Designing a minibinder against D-aminoacyl-tRNA deacylase

How can a small protein hold a surface where charged side chains, nonpolar groups and backbone lie side by side? Covering a polar group strips away its water, so a binder must offer a partner in exchange while also fitting the nonpolar parts. That is the problem at this site on D-aminoacyl-tRNA deacylase from core chlorophytes. All structures and binding effects described here are computed, and none has been measured.

Target sequence: MRAVVQRVKKASVKVDGEVVSSIGPGLLCLVGLRDTDTEKDSEYIVRKIVGLRLWASEDGSKAWNQSVVQRDYGILCVSQFTLFSRLKGAGKPDYSKAMPPQQAREAYAAFMQRLAQACRPERVFDGVFGAMMDVSLVNDGPVTILLDSQDPNNQSLGNGGQPASQSSPSSQDA

Starting binder, 80 residues: NLEEIVKKIGKEVKKELKKAGIYVKKNGEVVYKDRKEFDKVAEFVIERAKEIGIEINEYEAVQVIKEVLREMRKELEEAQ

Co-folded model of the target and the binder:
């Protein structure tokens, strides 16, 4: 399971010219389901979304200190199967590793319910699964984080399984 | 199931939300003075749904509240 997590000042989803979901400060999450994803992959992505410290402390003295839940901010998620594109010659994406649409609908609904249960459900918002959506956002920073349940803690970036000397004030590495 | 609940009890839910001072901003942010007041409205929705023969959990009750808040916001915008 993959997510593109963006810190936003605001975000919204339109379908057929109508706003169906909107948040102020918080996270916009583009979530892709792989053909082999299970509940374990979903748990990982939920835990990272609610636990990432992407805001300063309330007095501003500590960077990367508070999560979306600690700030009581919104989380807007949209399904994005194109996160599992395979690129072969000619530049045409192959999405055969994305979860099939009927199965993905049910798995995504279960993911959304798990996310809402891991925080305040009134702060969690959805797009329309399978619809053409206009997604609007103002990225705050910018800040964009890639998550992959098959690469826990983004360990593939590390030298021997730990991040090389990063300036982050906190560690969430296992 | 959501549409049926909103159709049958949506007016009652709207009254409880107004009484508690709960509203939604244009940006979708749910605003309340006290988290306990929001939780009381969620419990009200669960109990009223049960009285019309529909068992729902807290997550589903919050989806009902969000839909009612969205309708309330639309009414305010149209009254301008």
């Amino acid at each position: 399971m993959r997510a593109v997590v963006q810190r936003v000042k605001k975000a919204s989803v339109k379908v057929d010219g109508e706003v169906v979901s909107s948040i102020g400060p918080g996270l916009l999450c583009l979530v892709g389901l792989r053909d082999t994803d299970t509940e374990k992959d979903s748990e990982y992505i939920v835990r990272k979304i609610v636990g990432l410290r992407l805001w300063a402390s309330e007095d501003g003295s500590k960077a990367w200190n508070q999560s979306v839940v600690q700030r009581d901010y919104g989380i807007l998620c949209v399904s994005q199967f194109t996160l599992f594109s395979r690129l072969k010659g000619a530049g045409k994406p192959d999405y055969s590793k994305a979860m099939p649409p009927q199965q993905a609908r049910e798995a995504y609904a279960a993911f959304m319910q798990r996310l809402a249960q891991a925080c305040r459900p009134e702060r969690v918002f959805d797009g329309v699964f399978g619809a053409m959506m206009d997604v609007s956002l103002v990225n705050d920073g910018p800040v964009t984080i890639l998550l992959d349940s098959q690469d826990p803690n983004n360990q593939s970036l590390g030298n021997g399984g730990q991040p090389a000397s990063q300036s982050s004030p906190s560690s969430q590495d296992a | 199931n959501l549409e049926e609940i909103v159709k049958k009890i949506g007016k009652e839910v709207k009254k409880e939300l107004k009484k508690a001072g709960i509203y939604v901003k244009k940006n979708g942010e749910v605003v309340y003075k006290d988290r306990k007041e929001f939780d009381k409205v969620a419990e009200f929705v669960i109990e009223r749904a049960k009285e019309i023969g529909i068992e729902i959990n807290e997550y589903e009750a919050v989806q009902v509240i969000k839909e009612v808040l969205r309708e309330m916001r639309k009414e305010l915008e149209e009254a301008q």

The site includes the target's strand residues Ser22, Ile23 and Val124 to Asp126, helical residues Met112, Gln113, Ala116 and Pro121 to Arg123, and loop residues Gly24 and Arg120. Each round mutates the parent, meaning the best design so far, and is judged against it.

Round 1. What does Y32M do? The binder's Tyr32 sits in a loop, hydrogen-bonds to the target's Glu122 and rests against Glu122 and Arg123. Result: The variant is a far poorer predicted binder and is dropped. It cannot be placed on the target with confidence. Methionine has neither a ring nor a hydroxyl, and either loss could be responsible.

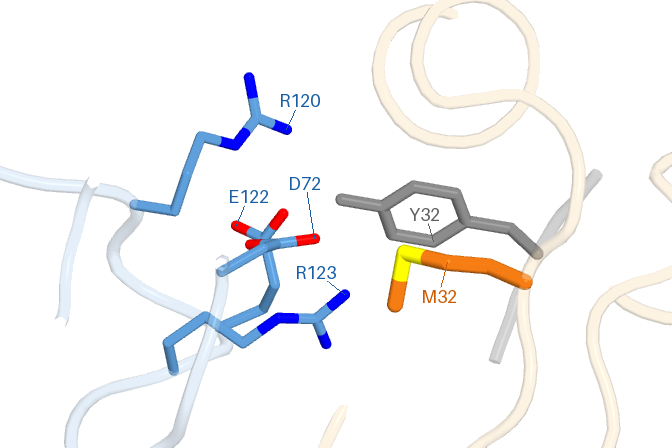
Y32M laid onto the parent's pose near the target's Arg120, Glu122 and Arg123, with the old side chain gray, the new one orange and target residues blue. Each close-up shows one of several predicted models, with close polar atoms joined by dashes; some don't hold up in repeat predictions, and the text doesn't count them.

Round 2. How does Y32V fare? A small, branched side chain replaces the same tyrosine beside the target's Glu122 and Arg123. Result: It ranks far lower, so Tyr32 stays. Again no reliable binding mode emerges. Valine offers no side-chain hydrogen bond, which may leave the glutamate without a suitable partner.

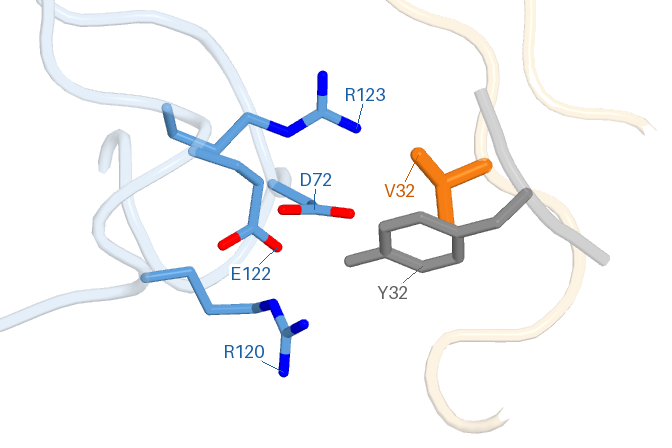
Y32V with the target's Asp72, Arg120, Glu122 and Arg123.

Round 3. What is the effect of G28L? Gly28, in the binder's second strand, only grazes the target's Ser22 and Phe125. Result: The mutation is predicted to be harmless, but brings no gain and is not kept. Leucine just brushes the target's Val19 and Phe125, while the binder's Asn27 loses its backbone hydrogen bond and packing with the target's Ile23. There appears to be room here, but no snug pocket.

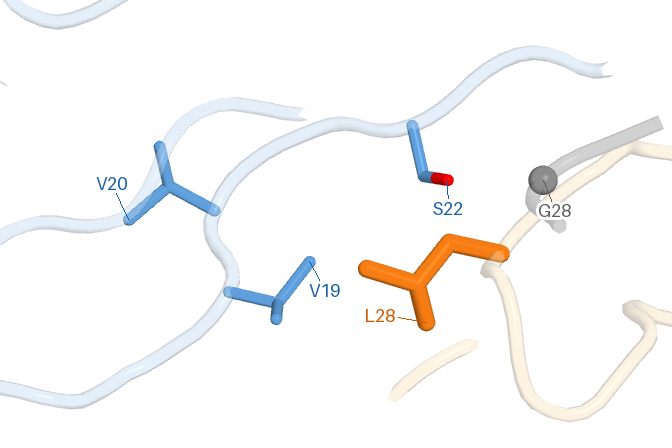
G28L with the target's Val19, Val20 and Ser22.

Round 4. What follows from K66Y? Lys66, on the binder's third helix, hydrogen-bonds to the backbone of the target's Pro121 and Val124 and lies against Glu122 and Phe125. Result: The calculation strongly disfavors it, and the parent stands. The position of the binder becomes uncertain. Lysine carries an ammonium group on a flexible chain, well suited to reaching backbone carbonyls, and a rigid ring probably cannot do the same job.

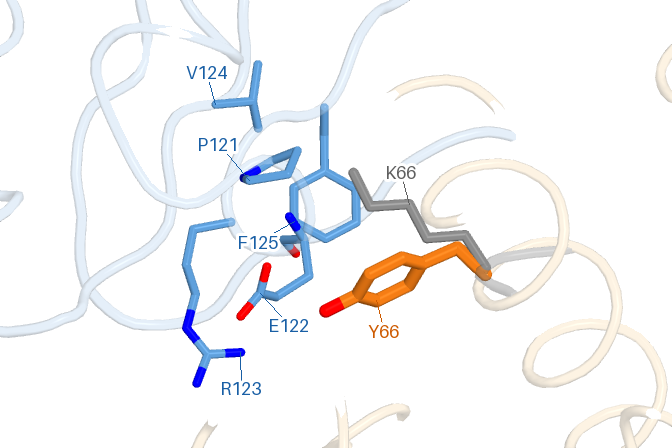
K66Y laid onto the parent's pose beside target residues Pro121 to Phe125.

Round 5. How does N27E compare? Asn27, in a binder loop, makes backbone hydrogen bonds with the target's Ser22 and Ile23 and also nestles against Ile23. Result: The two designs rank about level, and Asn27 is retained. Glutamate preserves the hydrogen bonds and leans on the target's Gly24 instead. Because these bonds involve backbone, the identity of the side chain may matter little.

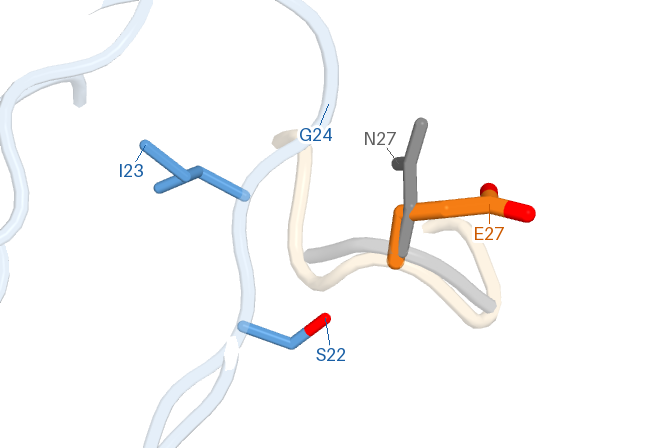
N27E with the target's Ser22, Ile23 and Gly24.

Round 6. What does R70W change? Arg70, on the binder's third helix, has only glancing contact with the target's Val19 and Val20. Result: The mutation is predicted to be neutral and is left behind. Tryptophan finds no lasting contact, and the binder's Asn27 stops packing against the target's Ile23. A large nonpolar ring presumably adds little unless it can settle onto a matching surface.

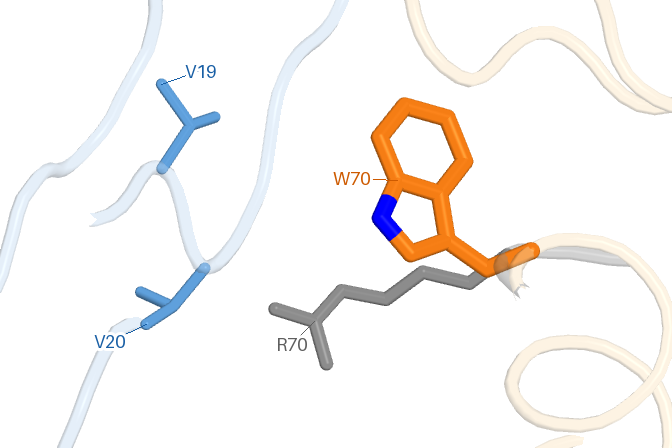
R70W with the target's Val19 and Val20.

Round 7. What happens with R35D? Arg35, on the binder's second helix, lies against the target's Arg120, bringing like charges together. Aspartate reverses the binder's charge at this spot. Result: The variant is far inferior by the score and is discarded. No dependable complex is predicted, so contacts cannot explain the drop. One possibility is that another acid is unwelcome near the target's Glu122 and the binder's Asp39, which already forms a salt bridge with Arg120.

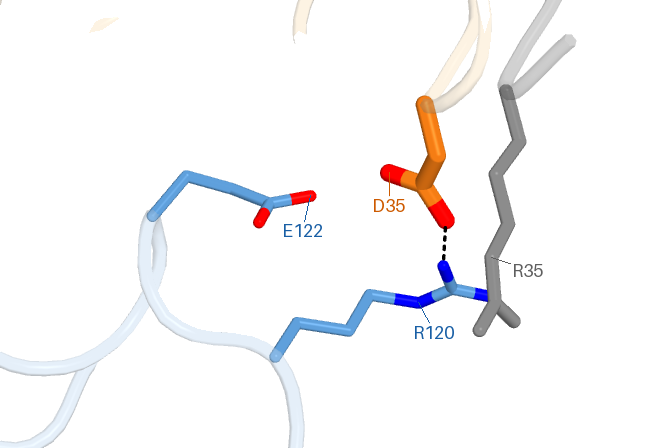
R35D with the target's Arg120 and Glu122.

Round 8. Where does Y32F rank? The binder keeps the ring that meets the target's Glu122 and Arg123 but loses the hydroxyl. Result: It ranks far below the parent, which is unchanged. The model no longer settles on a trustworthy arrangement. Since only the hydroxyl differs, this is the most direct evidence that the hydrogen bond to Glu122 matters.

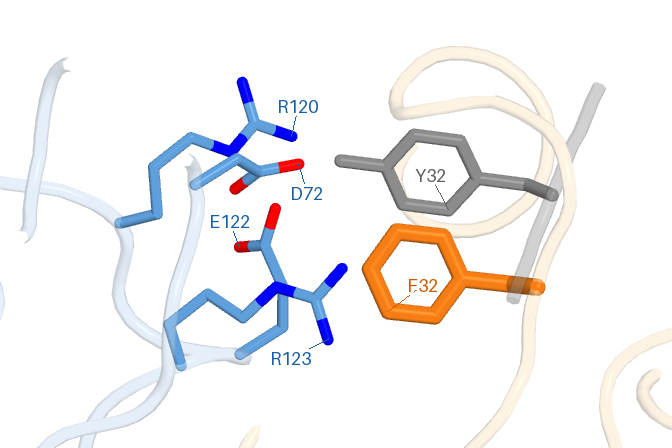
Y32F with the target's Asp72, Arg120, Glu122 and Arg123.

Round 9. What does Y32I do? A branched aliphatic side chain, slightly larger than valine, replaces the binder's tyrosine at the target's Glu122 and Arg123. Result: The mutation is predicted to be harmful and is not adopted. The binder shifts, leaving isoleucine in only faint contact with those residues. Its Arg35 now forms a salt bridge with Glu122 but approaches the like-charged Arg123, and its Glu29 meets the target's Pro25. Its Asn27 lets go of Ser22 and Ile23. The new contacts may soften the loss of tyrosine without making up for it.

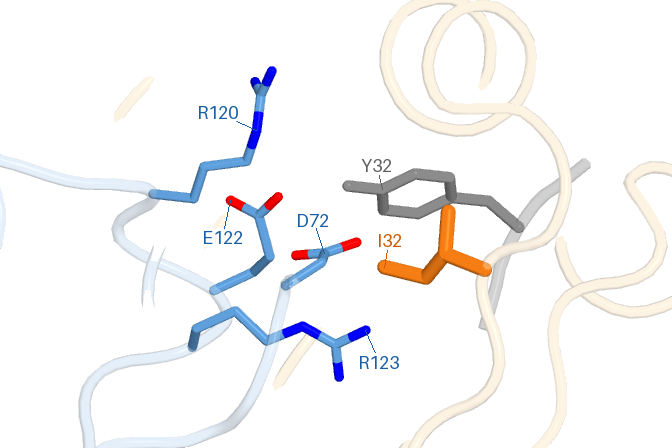
Y32I with the target's Asp72, Arg120, Glu122 and Arg123.

Round 10. How does K66L fare? Leucine replaces the binder lysine that bonds to the target's Pro121 and Val124 backbone and touches Glu122 and Phe125. Result: This is a poorer predicted binder, so Lys66 remains. Leucine contacts only Glu122. The binder's Tyr59 gains packing with the target's Gln117 and Pro121, but its Asn27 loses hold of Ser22 and Ile23. Together with round 4, this suggests that bulk is no substitute for lysine's hydrogen bonds.

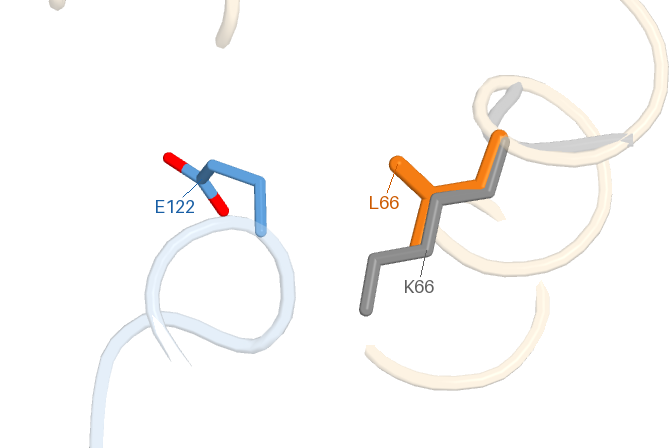
K66L beside the target's Glu122, with the old binder laid onto the new pose.

Round 11. What comes of N57H? Asn57, in the loop leading into the binder's third helix, makes only slight contact with the target's Gln113. Result: It is heavily disfavored by the calculation and is set aside. The binder has no convincing placement, which so slight a contact does not explain. Asparagine often caps the start of a helix, so the cause might lie in the binder's own shape.

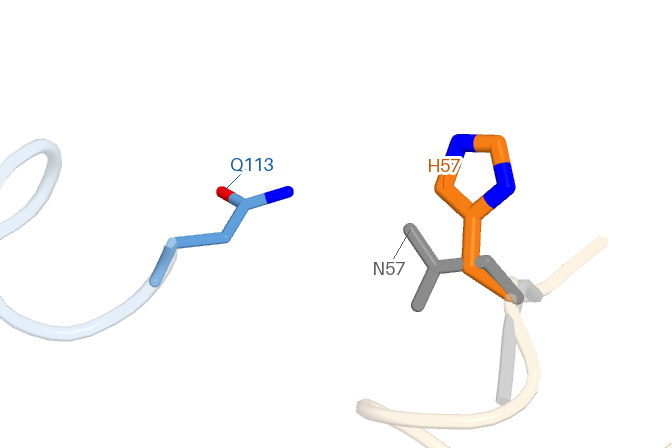
N57H laid onto the parent's pose near the target's Gln113.

Round 12. What is the effect of E58L? Glu58, early in the binder's third helix, has no consistent contact with the target. Result: The variant is a better predicted binder and becomes the parent. Leucine packs against the target's Pro121, although the binder's Asn27 loses its packing with Ile23. The likely benefit is that a nonpolar side chain covers the proline ring, which offers nothing to a carboxylate.

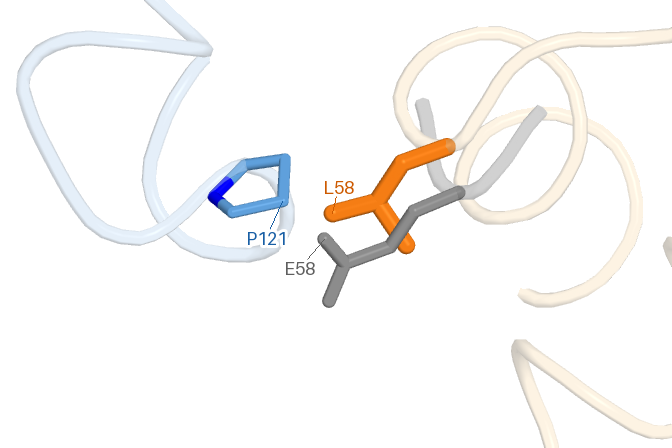
E58L with the target's Pro121.

Round 13. How does R35S compare? In the parent carrying Leu58, the binder's Arg35 forms a salt bridge with the target's Asp72 while still pressing against the like-charged Arg120. Result: The mutation is predicted to be helpful and is carried forward with E58L. Serine only skims Arg120, and both the salt bridge and the close pairing of positive charges disappear. Relief of that repulsion may outweigh the lost bridge. Round 7, on the earlier parent, suggests that neutralizing this position suits the site better than reversing its charge.

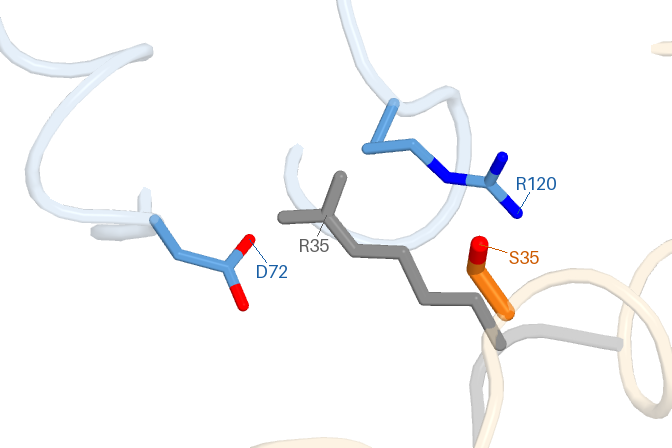
R35S with the target's Asp72 and Arg120.

Round 14. What happens with Y32N? In the current parent, the binder's Tyr32 hydrogen-bonds to the target's Glu122 and lies against it. Asparagine is a smaller hydrogen-bond donor. Result: It is much inferior by the score, and tyrosine is kept. The prediction yields no secure docking position. Polarity alone seems insufficient: the donor probably needs the reach and support of tyrosine's ring.

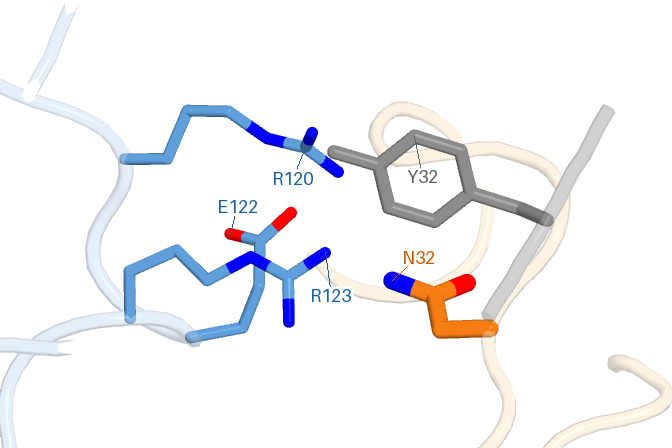
Y32N with the target's Arg120, Glu122 and Arg123.

Round 15. What does Y59F do? Tyr59, on the binder's third helix, rests on the target's Met112, Gln113 and Ala116, and the mutation removes its hydroxyl. Result: The variant ranks far lower and is not kept. Its placement on the target is unreliable. The parent shows no hydrogen bond from this tyrosine to the target, so the contacts leave the size of the loss unexplained.

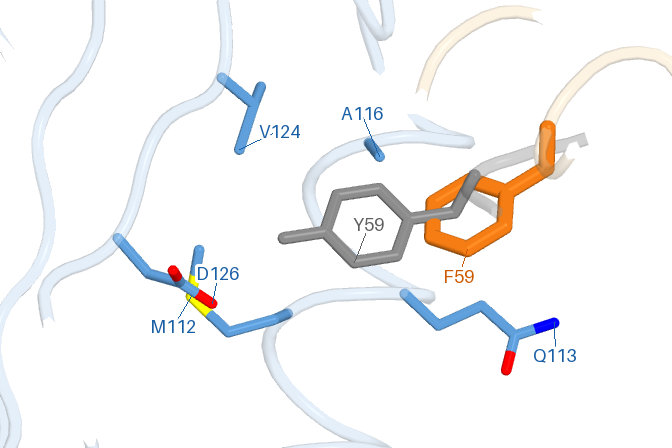
Y59F with the target's Met112, Gln113, Ala116, Val124 and Asp126.

The best design overall comes from round 13 and carries R35S/E58L. It ranks far higher than the starting design, and its interface is predicted with confidence.

Final binder: NLEEIVKKIGKEVKKELKKAGIYVKKNGEVVYKDSKEFDKVAEFVIERAKEIGIEINLYEAVQVIKEVLREMRKELEEAQ

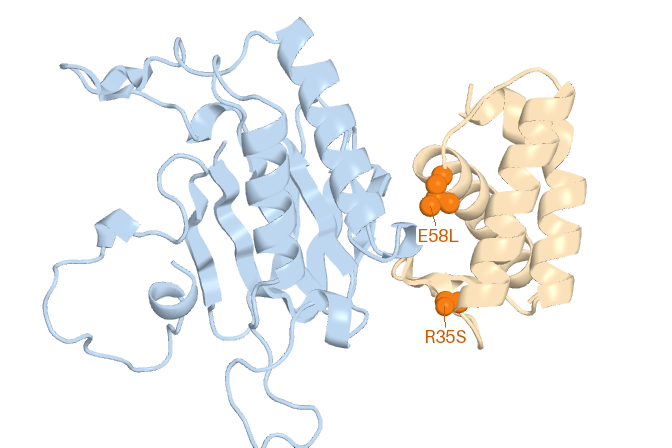
The final complex, with the target pale blue, the binder pale orange and the side chains that differ from the start shown as orange spheres.

What does this target want from a binder? The predictions favor an interface centered on the target's Pro121 and Glu122. The binder's Tyr32 supplies a ring-borne hydroxyl for Glu122, with Val30, Phe38 and Val62 packing around that glutamate. Nonpolar Leu58 and Val62 cover Pro121. Lys66 provides a long, flexible donor for the target's Val124 backbone and lies against Glu122 and Phe125, while Tyr59 covers Met112, Gln113 and Ala116. Near the target's Arg120, the favored arrangement is acidic Asp39 for the salt bridge and a small, neutral side chain at binder position 35. Backbone hydrogen bonds link the binder's Asn27 to Ser22 and its Val30 to Arg123.

The predictions argue against replacing the binder's Tyr32 or Lys66, removing the hydroxyl of Tyr59, putting histidine at position 57, or placing aspartate at position 35. The larger side chains tried at binder positions 28 and 70 bring no predicted gain, so added nonpolar bulk is favored only where it finds a surface to cover.